User: The target is a HIT family hydrolase (diadenosine tetraphosphate hydrolase) from Brachybacterium.

Target sequence: MRWPRTSTIARRGGGRCRTGEAESLLSPAHTLAVPNEHAVTIHDASAEALQAVLLLAQEVARAMETSLGARGVNALNASGPGSDQSAPHLHLHVIPRWQGDGLDTWPSTVSNRQIDDDWFDEVRACLVP

Starting minibinder: SEKDVYLIVPLKDKDGKEKNVPIPLNYKDGKTTPKEYGDVYFDEDFEVDLDDLDLDEESEAIYKKMLEALKKILESQ

Predicted complex (target, then binder):
């Protein structure tokens, strides 16, 4: 597997550093689960690669609970333009969490994107064979 | 079927240089096992042979603790 050169692929809102030189760790033991199969986003990964990555994330989350006392976990993926994807290879962040740990997972604002009212029917049509 | 996966640990070495430490694993038929790697070593004293990575002391301690727990989980499958 080939990970792009480094730290220029990591980014944090609100932080002074916008590169991988910046803190890529949101919390202690923050790790990444990554398939060897080349896929840039969740859109083009095989089902088996996604299953393997998610299972690994589950196992790591359990290890975080037993070894570090982390009672919560965020499993996060950024895929594609506009998502702040930090590297052009699929990766799933596994971020251990503790009550009162100071990390804000969910922004207080919502998207300003407007879409047509028929979006639900359009999306559903793409999912039904 | 069978897929190779990696757990990537973004850590710093003693010189402060950032490293993405890859831990290779193999997924097959719903089970995940360590791969030779560079092997990930799950021995009694240290779960991963990190002597070539020269990590800072705090990062190494956290990493070792988490990997030991991961090893036990993988062995119980």
């Amino acid at each position: 597997m080939r990970w792009p050169r480094t730290s220029t692929i990591a980014r944090r809102g609100g932080g002074r550093c916008r590169t991988g030189e910046a803190e890529s760790l949101l919390s202690p033991a923050h790790t990444l689960a990554v398939p060897n199969e080349h896929a840039v986003t969740i859109h083009d990964a095989s089902a088996e690669a996604l299953q393997a990555v998610l299972l690994l994330a589950q196992e790591v989350a359990r290890a975080m609970e037993t070894s570090l006392g982390a009672r919560g976990v965020n499993a996060l993926n950024a895929s594609g333009p506009g998502s702040d994807q930090s590297a052009p290879h699929l990766h799933l962040h596994v971020i251990p969490r503790w009550q009162g740990d100071g990390l804000d997972t969910w922004p207080s604002t919502v998207s300003n994107r407007q879409i047509d009212d028929d979006w639900f029917d359009e999306v559903r049509a793409c999912l039904v064979p | 079927s069978e897929k190779d996966v990696y757990l990537i640990v973004p850590l710093k070495d003693k010189d402060g240089k950032e490293k993405n430490v890859p831990i290779p694993l193999n997924y097959k038929d719903g089970k995940t096992t360590p791969k030779e790697y560079g092997d990930v070593y799950f021995d009694e004293d240290f779960e991963v042979d990190l002597d070539d990575l020269d990590l800072d002391e705090e990062s190494e301690a956290i990493y070792k603790k988490m990997l030991e727990a991961l090893k036990k989980i993988l062995e119980s499958q």

All structures and binding outcomes here are computed predictions, not measurements. What does the binder edit V9I do?

Expert: V9, in the binder's first strand, only grazes the target's T31. The edit is predicted to be helpful, and this mutant becomes the running best. The binder shifts, but isoleucine makes the same faint contact, so the contacts leave the gain unexplained.

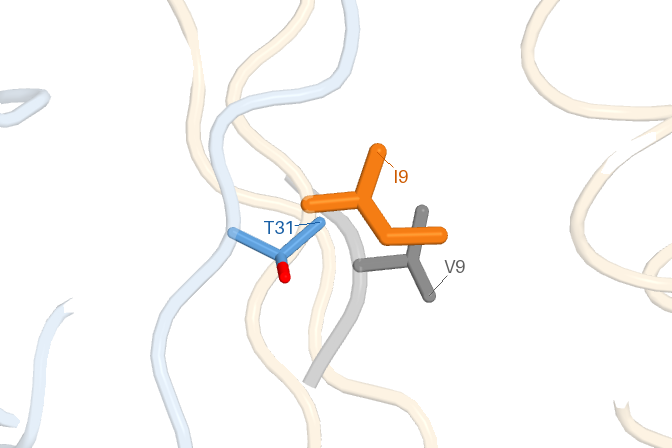
V9I beside target T31, with the old side chain gray, the new one orange and target residues blue. Throughout, dashed lines are the polar contacts of just the one model drawn; some don't hold up in repeat predictions, and the text doesn't count them.

User: What about L70S, in the binder's helix?

Expert: L70 rests against target E59 and V60. Serine here is predicted to be very harmful, and the mutant has no reliable bound pose. A small polar side chain probably cannot replace leucine's nonpolar cover over the target helix.

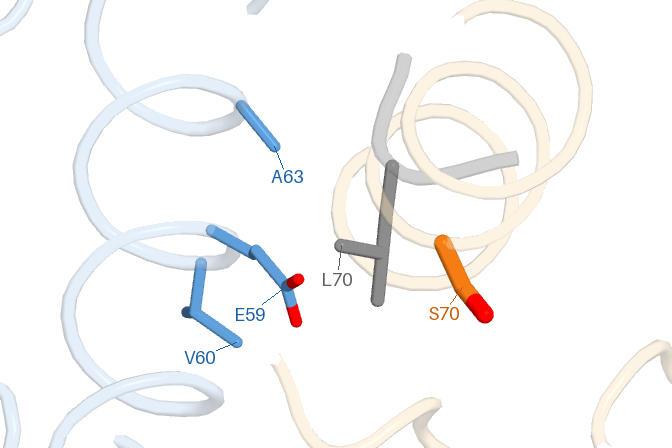
L70S, laid onto the earlier design's pose, with target E59, V60 and A63.

User: How does Q77N fare?

Expert: Q77, the binder's last residue, hydrogen-bonds to target E59. The prediction is that shortening it is harmless, though no improvement. Asparagine keeps the bond in a shifted pose, suggesting that either amide can reach. The running best keeps Q77.

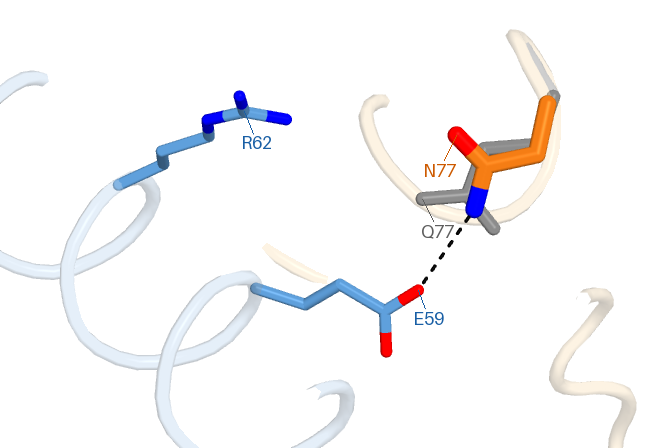
Q77N with target E59 and R62.

User: And L74D?

Expert: L74, a helical turn beyond L70, lies against target E59. This edit is predicted to be severely harmful, leaving no dependable pose. Aspartate likely both removes nonpolar packing and puts a negative charge beside the target's glutamate.

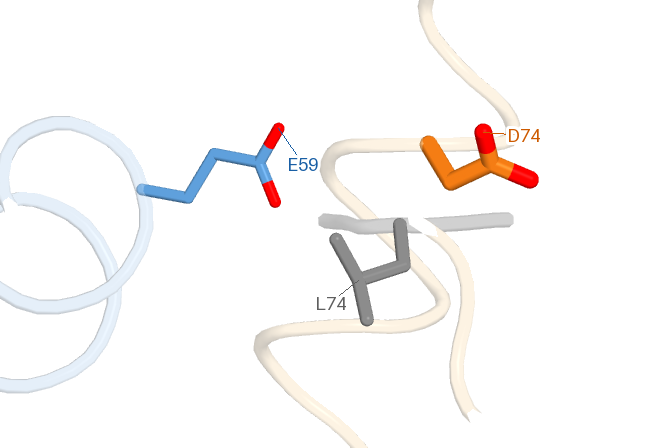
L74D with target E59.

User: What happens with T32Y?

Expert: T32, in the binder's third strand, hydrogen-bonds to target E59. Tyrosine is predicted to be harmful. It lies against target L55, L56 and E59 and bonds to the backbone of A52 and L56, but the pose shifts. Although binder Y6 and L7 gain contacts, K65 loses target S67 and L70 loses E59. The ring may be too bulky here, though these contact changes don't establish the cause.

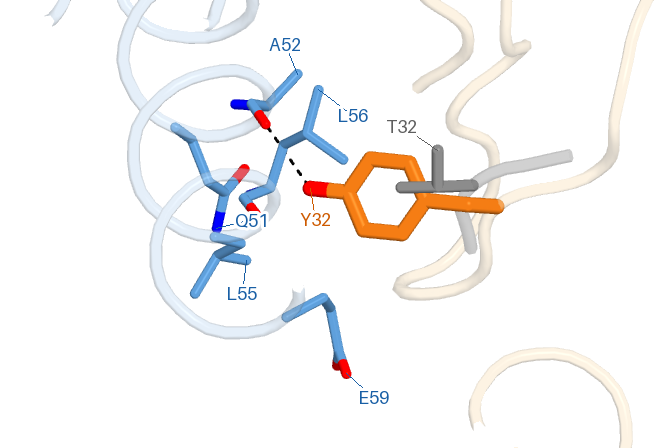
T32Y with target Q51, A52, L55, L56 and E59.

User: What does Y63S do?

Expert: Y63, in the binder's helix, leans on target A29. The predictions mark this edit as harmful. Serine makes no lasting contact and the binder moves, bringing its I9 against target T31 and breaking the bond from its T32 to target E59. The large ring probably helps seat the helix against that target loop.

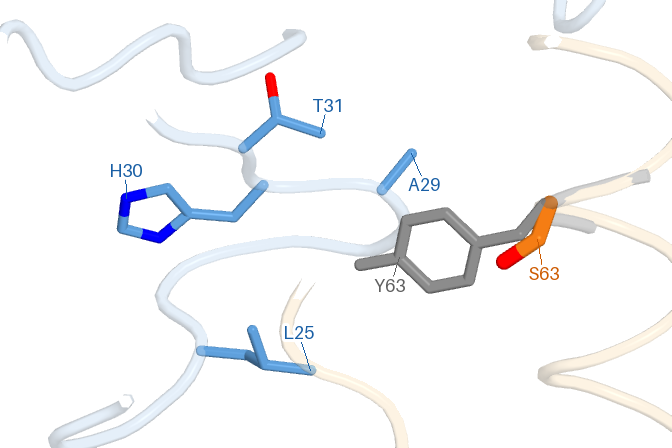
Y63S with target L25, A29, H30 and T31.

User: How about V5I?

Expert: V5, in the first strand, sits against target A52 and L56. Isoleucine is predicted to be harmless, with no real gain. It keeps both contacts and adds target P35. In the shifted pose, binder Y6 and L7 gain contacts while T32 and K65 lose theirs, so the changes may cancel. The running best still carries only V9I.

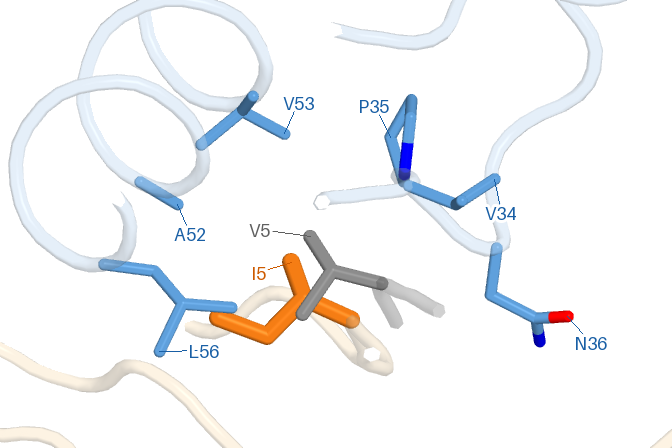
V5I with target V34, P35, N36, A52, V53 and L56.

User: And I8F?

Expert: I8 pairs its backbone with target L32, and its side chain nestles against target W3, L32 and V34. The edit is predicted to be very harmful, and no trustworthy pose emerges. A rigid ring may not fit where the branched side chain does, which could upset the strand pairing.

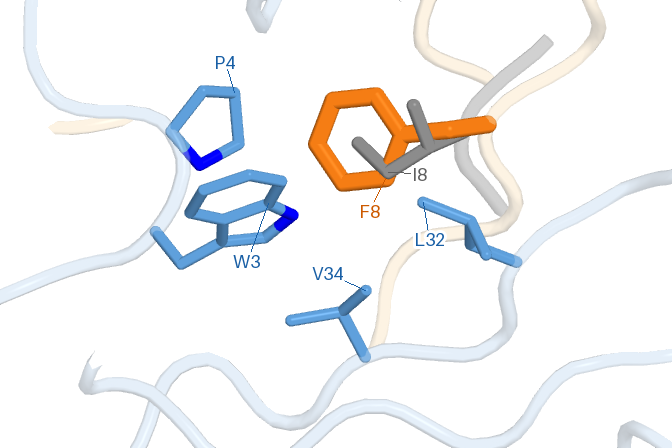
I8F with target W3, P4, L32 and V34.

User: What does P10L change?

Expert: P10, further along that strand, touches target L25 and H30. Leucine is predicted to be helpful, making V9I/P10L the running best. It keeps both contacts and adds a backbone hydrogen bond with H30. Proline has no backbone NH to donate, so replacing it plausibly extends the strand pairing. As the pose shifts, binder Y6 gains target V34 and L7 gains A33 and L56, while binder K65 loses target S67 and L70 loses E59.

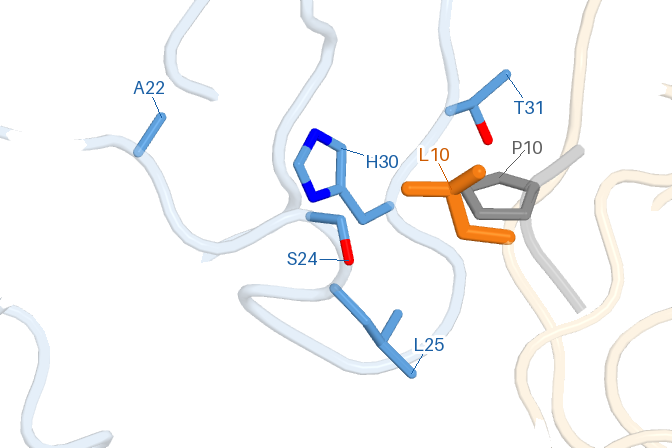
P10L with target A22, S24, L25, H30 and T31.

User: What about E18V?

Expert: E18, in the binder's second strand, brushes target S24 and L25. The predicted effect is neutral. Valine just skims target E23 and L25, so the position seems too peripheral for its charge to matter. The edit is not kept.

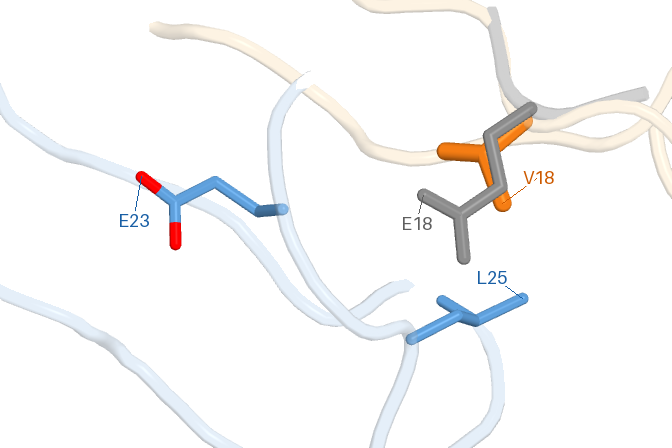
E18V, with the old binder laid onto the new pose, beside target E23 and L25.

User: How does Y37M do?

Expert: Y37 lies in a binder loop with no persistent target contact. Methionine is predicted to be harmless, but brings no benefit and is left out. It makes no lasting contact either. Binder T32 loses its bond to target E59, which suggests that this bond is dispensable.

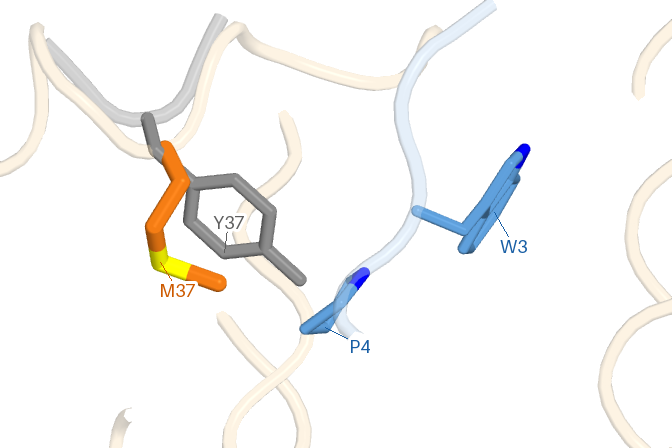
Y37M with target W3 and P4.

User: And G38A, next door?

Expert: The binder's G38 also lacks a stable contact with the target. Alanine is predicted to make no real difference. The pose shifts, but the added methyl group finds no partner, which probably explains the result. Glycine stays.

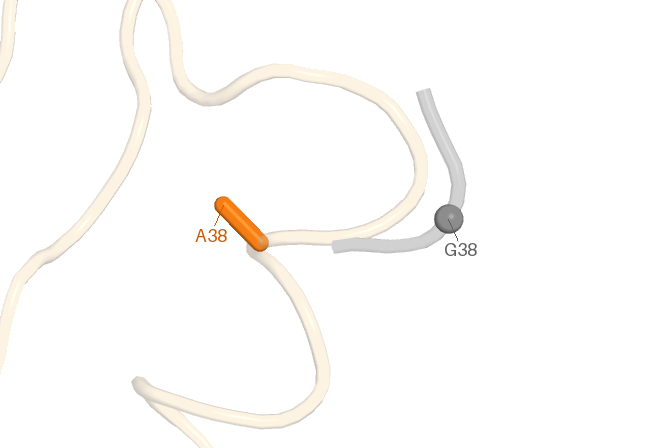
G38A, with the old binder laid onto the new pose and no target residue close enough to draw.

User: What does E18D do?

Expert: The running best still has E18 lightly touching target S24 and L25. This edit is predicted to be harmless, without gain, and is not carried forward. Aspartate grazes only S24, while binder L70 trades target V60 and A63 for E59. As with valine, little seems to depend on this side chain.

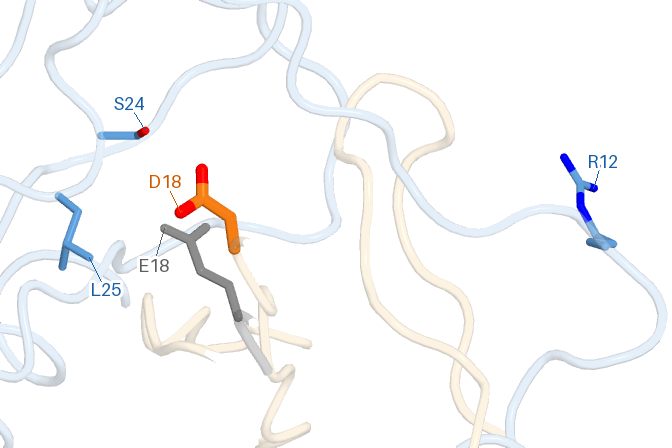
E18D with target R12, S24 and L25.

User: How about I8H?

Expert: In the running best, I8 meets target L32 through both backbone and side chain. Histidine is predicted to be strongly harmful. The backbone bond survives, but the side-chain packing goes and the binder shifts. Its V5, I9 and L10 pick up contacts, while K3 loses its salt bridge to target E37 and its contact with E48, and D4 stops resting against target N36. Together with I8F, this suggests a nonpolar site that suits a branched side chain better than a ring.

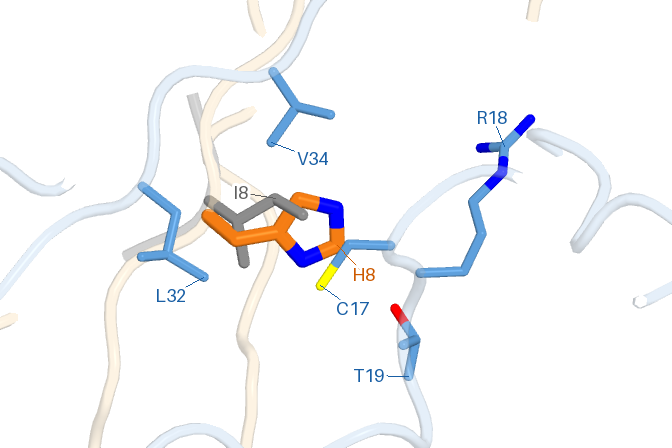
I8H with target C17, R18, T19, L32 and V34.

User: What happens with L10S?

Expert: L10 touches target L25 and H30 and pairs its backbone with H30. The predictions call serine harmless, though no better, so leucine stays. Serine loses L25 but keeps the H30 contact and backbone bond, adding another hydrogen bond to that backbone. The binder's helix loses some contacts and gains one. Since such different side chains fare alike, the advantage over proline probably comes from the backbone NH.

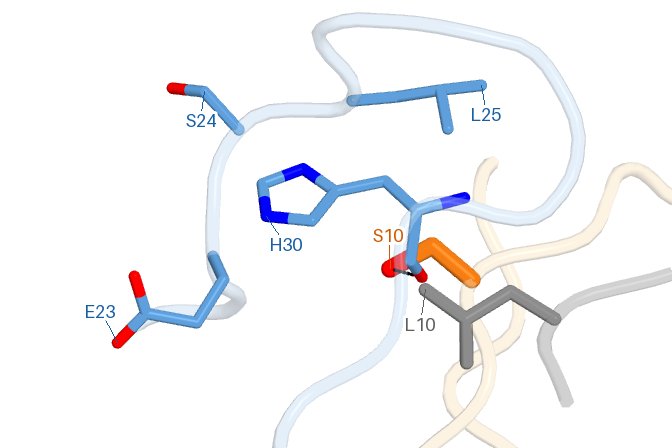
L10S with target E23, S24, L25 and H30.

User: And Y6V?

Expert: Y6 pairs its backbone with target V34 and lays its ring against V34 and N36. The edit is predicted to be neutral and is not kept. Valine retains only the backbone bond. Binder L7 loses target A33 and L56, I9 gains T31, and L70 swaps V60 for E59. The backbone seems to matter more than the ring, and valine suits strands well.

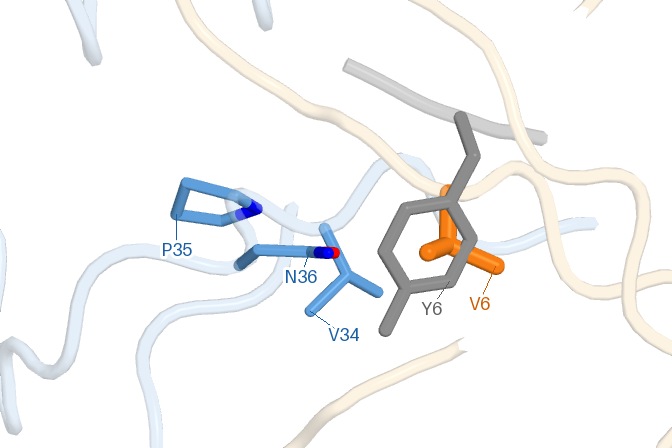
Y6V with target V34, P35 and N36.

User: Which design is best overall, and what does this target want?

Expert: The best is V9I/P10L, predicted to bind far better than the start, with a confidently modelled interface.

Final sequence: SEKDVYLIILLKDKDGKEKNVPIPLNYKDGKTTPKEYGDVYFDEDFEVDLDDLDLDEESEAIYKKMLEALKKILESQ

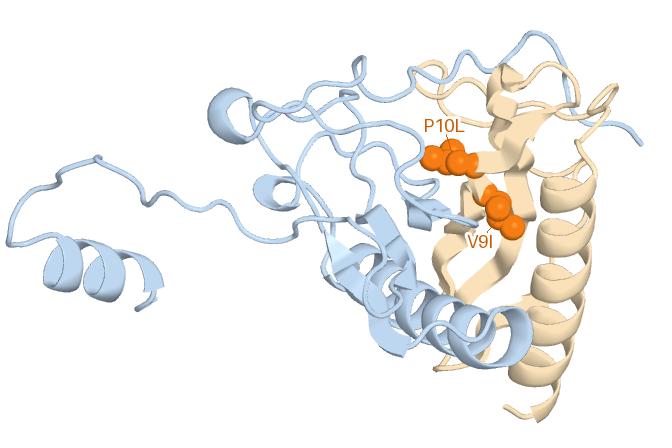
The final complex, with the target pale blue, the binder pale orange and side chains that differ from the start as orange spheres.

The predictions favor a binder strand whose backbone at positions 4, 6, 8 and 10 pairs with target N36, V34, L32 and H30. Position 10 appears to need a free backbone NH, with leucine or serine both serving. Isoleucine is preferred at 8 and 9, while 5 accepts valine or isoleucine and 6 accepts tyrosine or valine.

In the binder's helix, the predictions favor leucines at 70 and 74 against the target helix around E59 and V60, and tyrosine over serine at 63. Position 77 takes either amide, and 18, 37 and 38 tolerate the edits tried. Binder K3 pairs with target E37, L7 covers A33, L56 and V60, and F46 meets V34, A87, H89 and H91, though no edit tests these three.

The choices to avoid, by these predictions, are phenylalanine or histidine at binder position 8, proline at 10, tyrosine at 32, serine at 63 or 70, and aspartate at 74 beside the target's E59.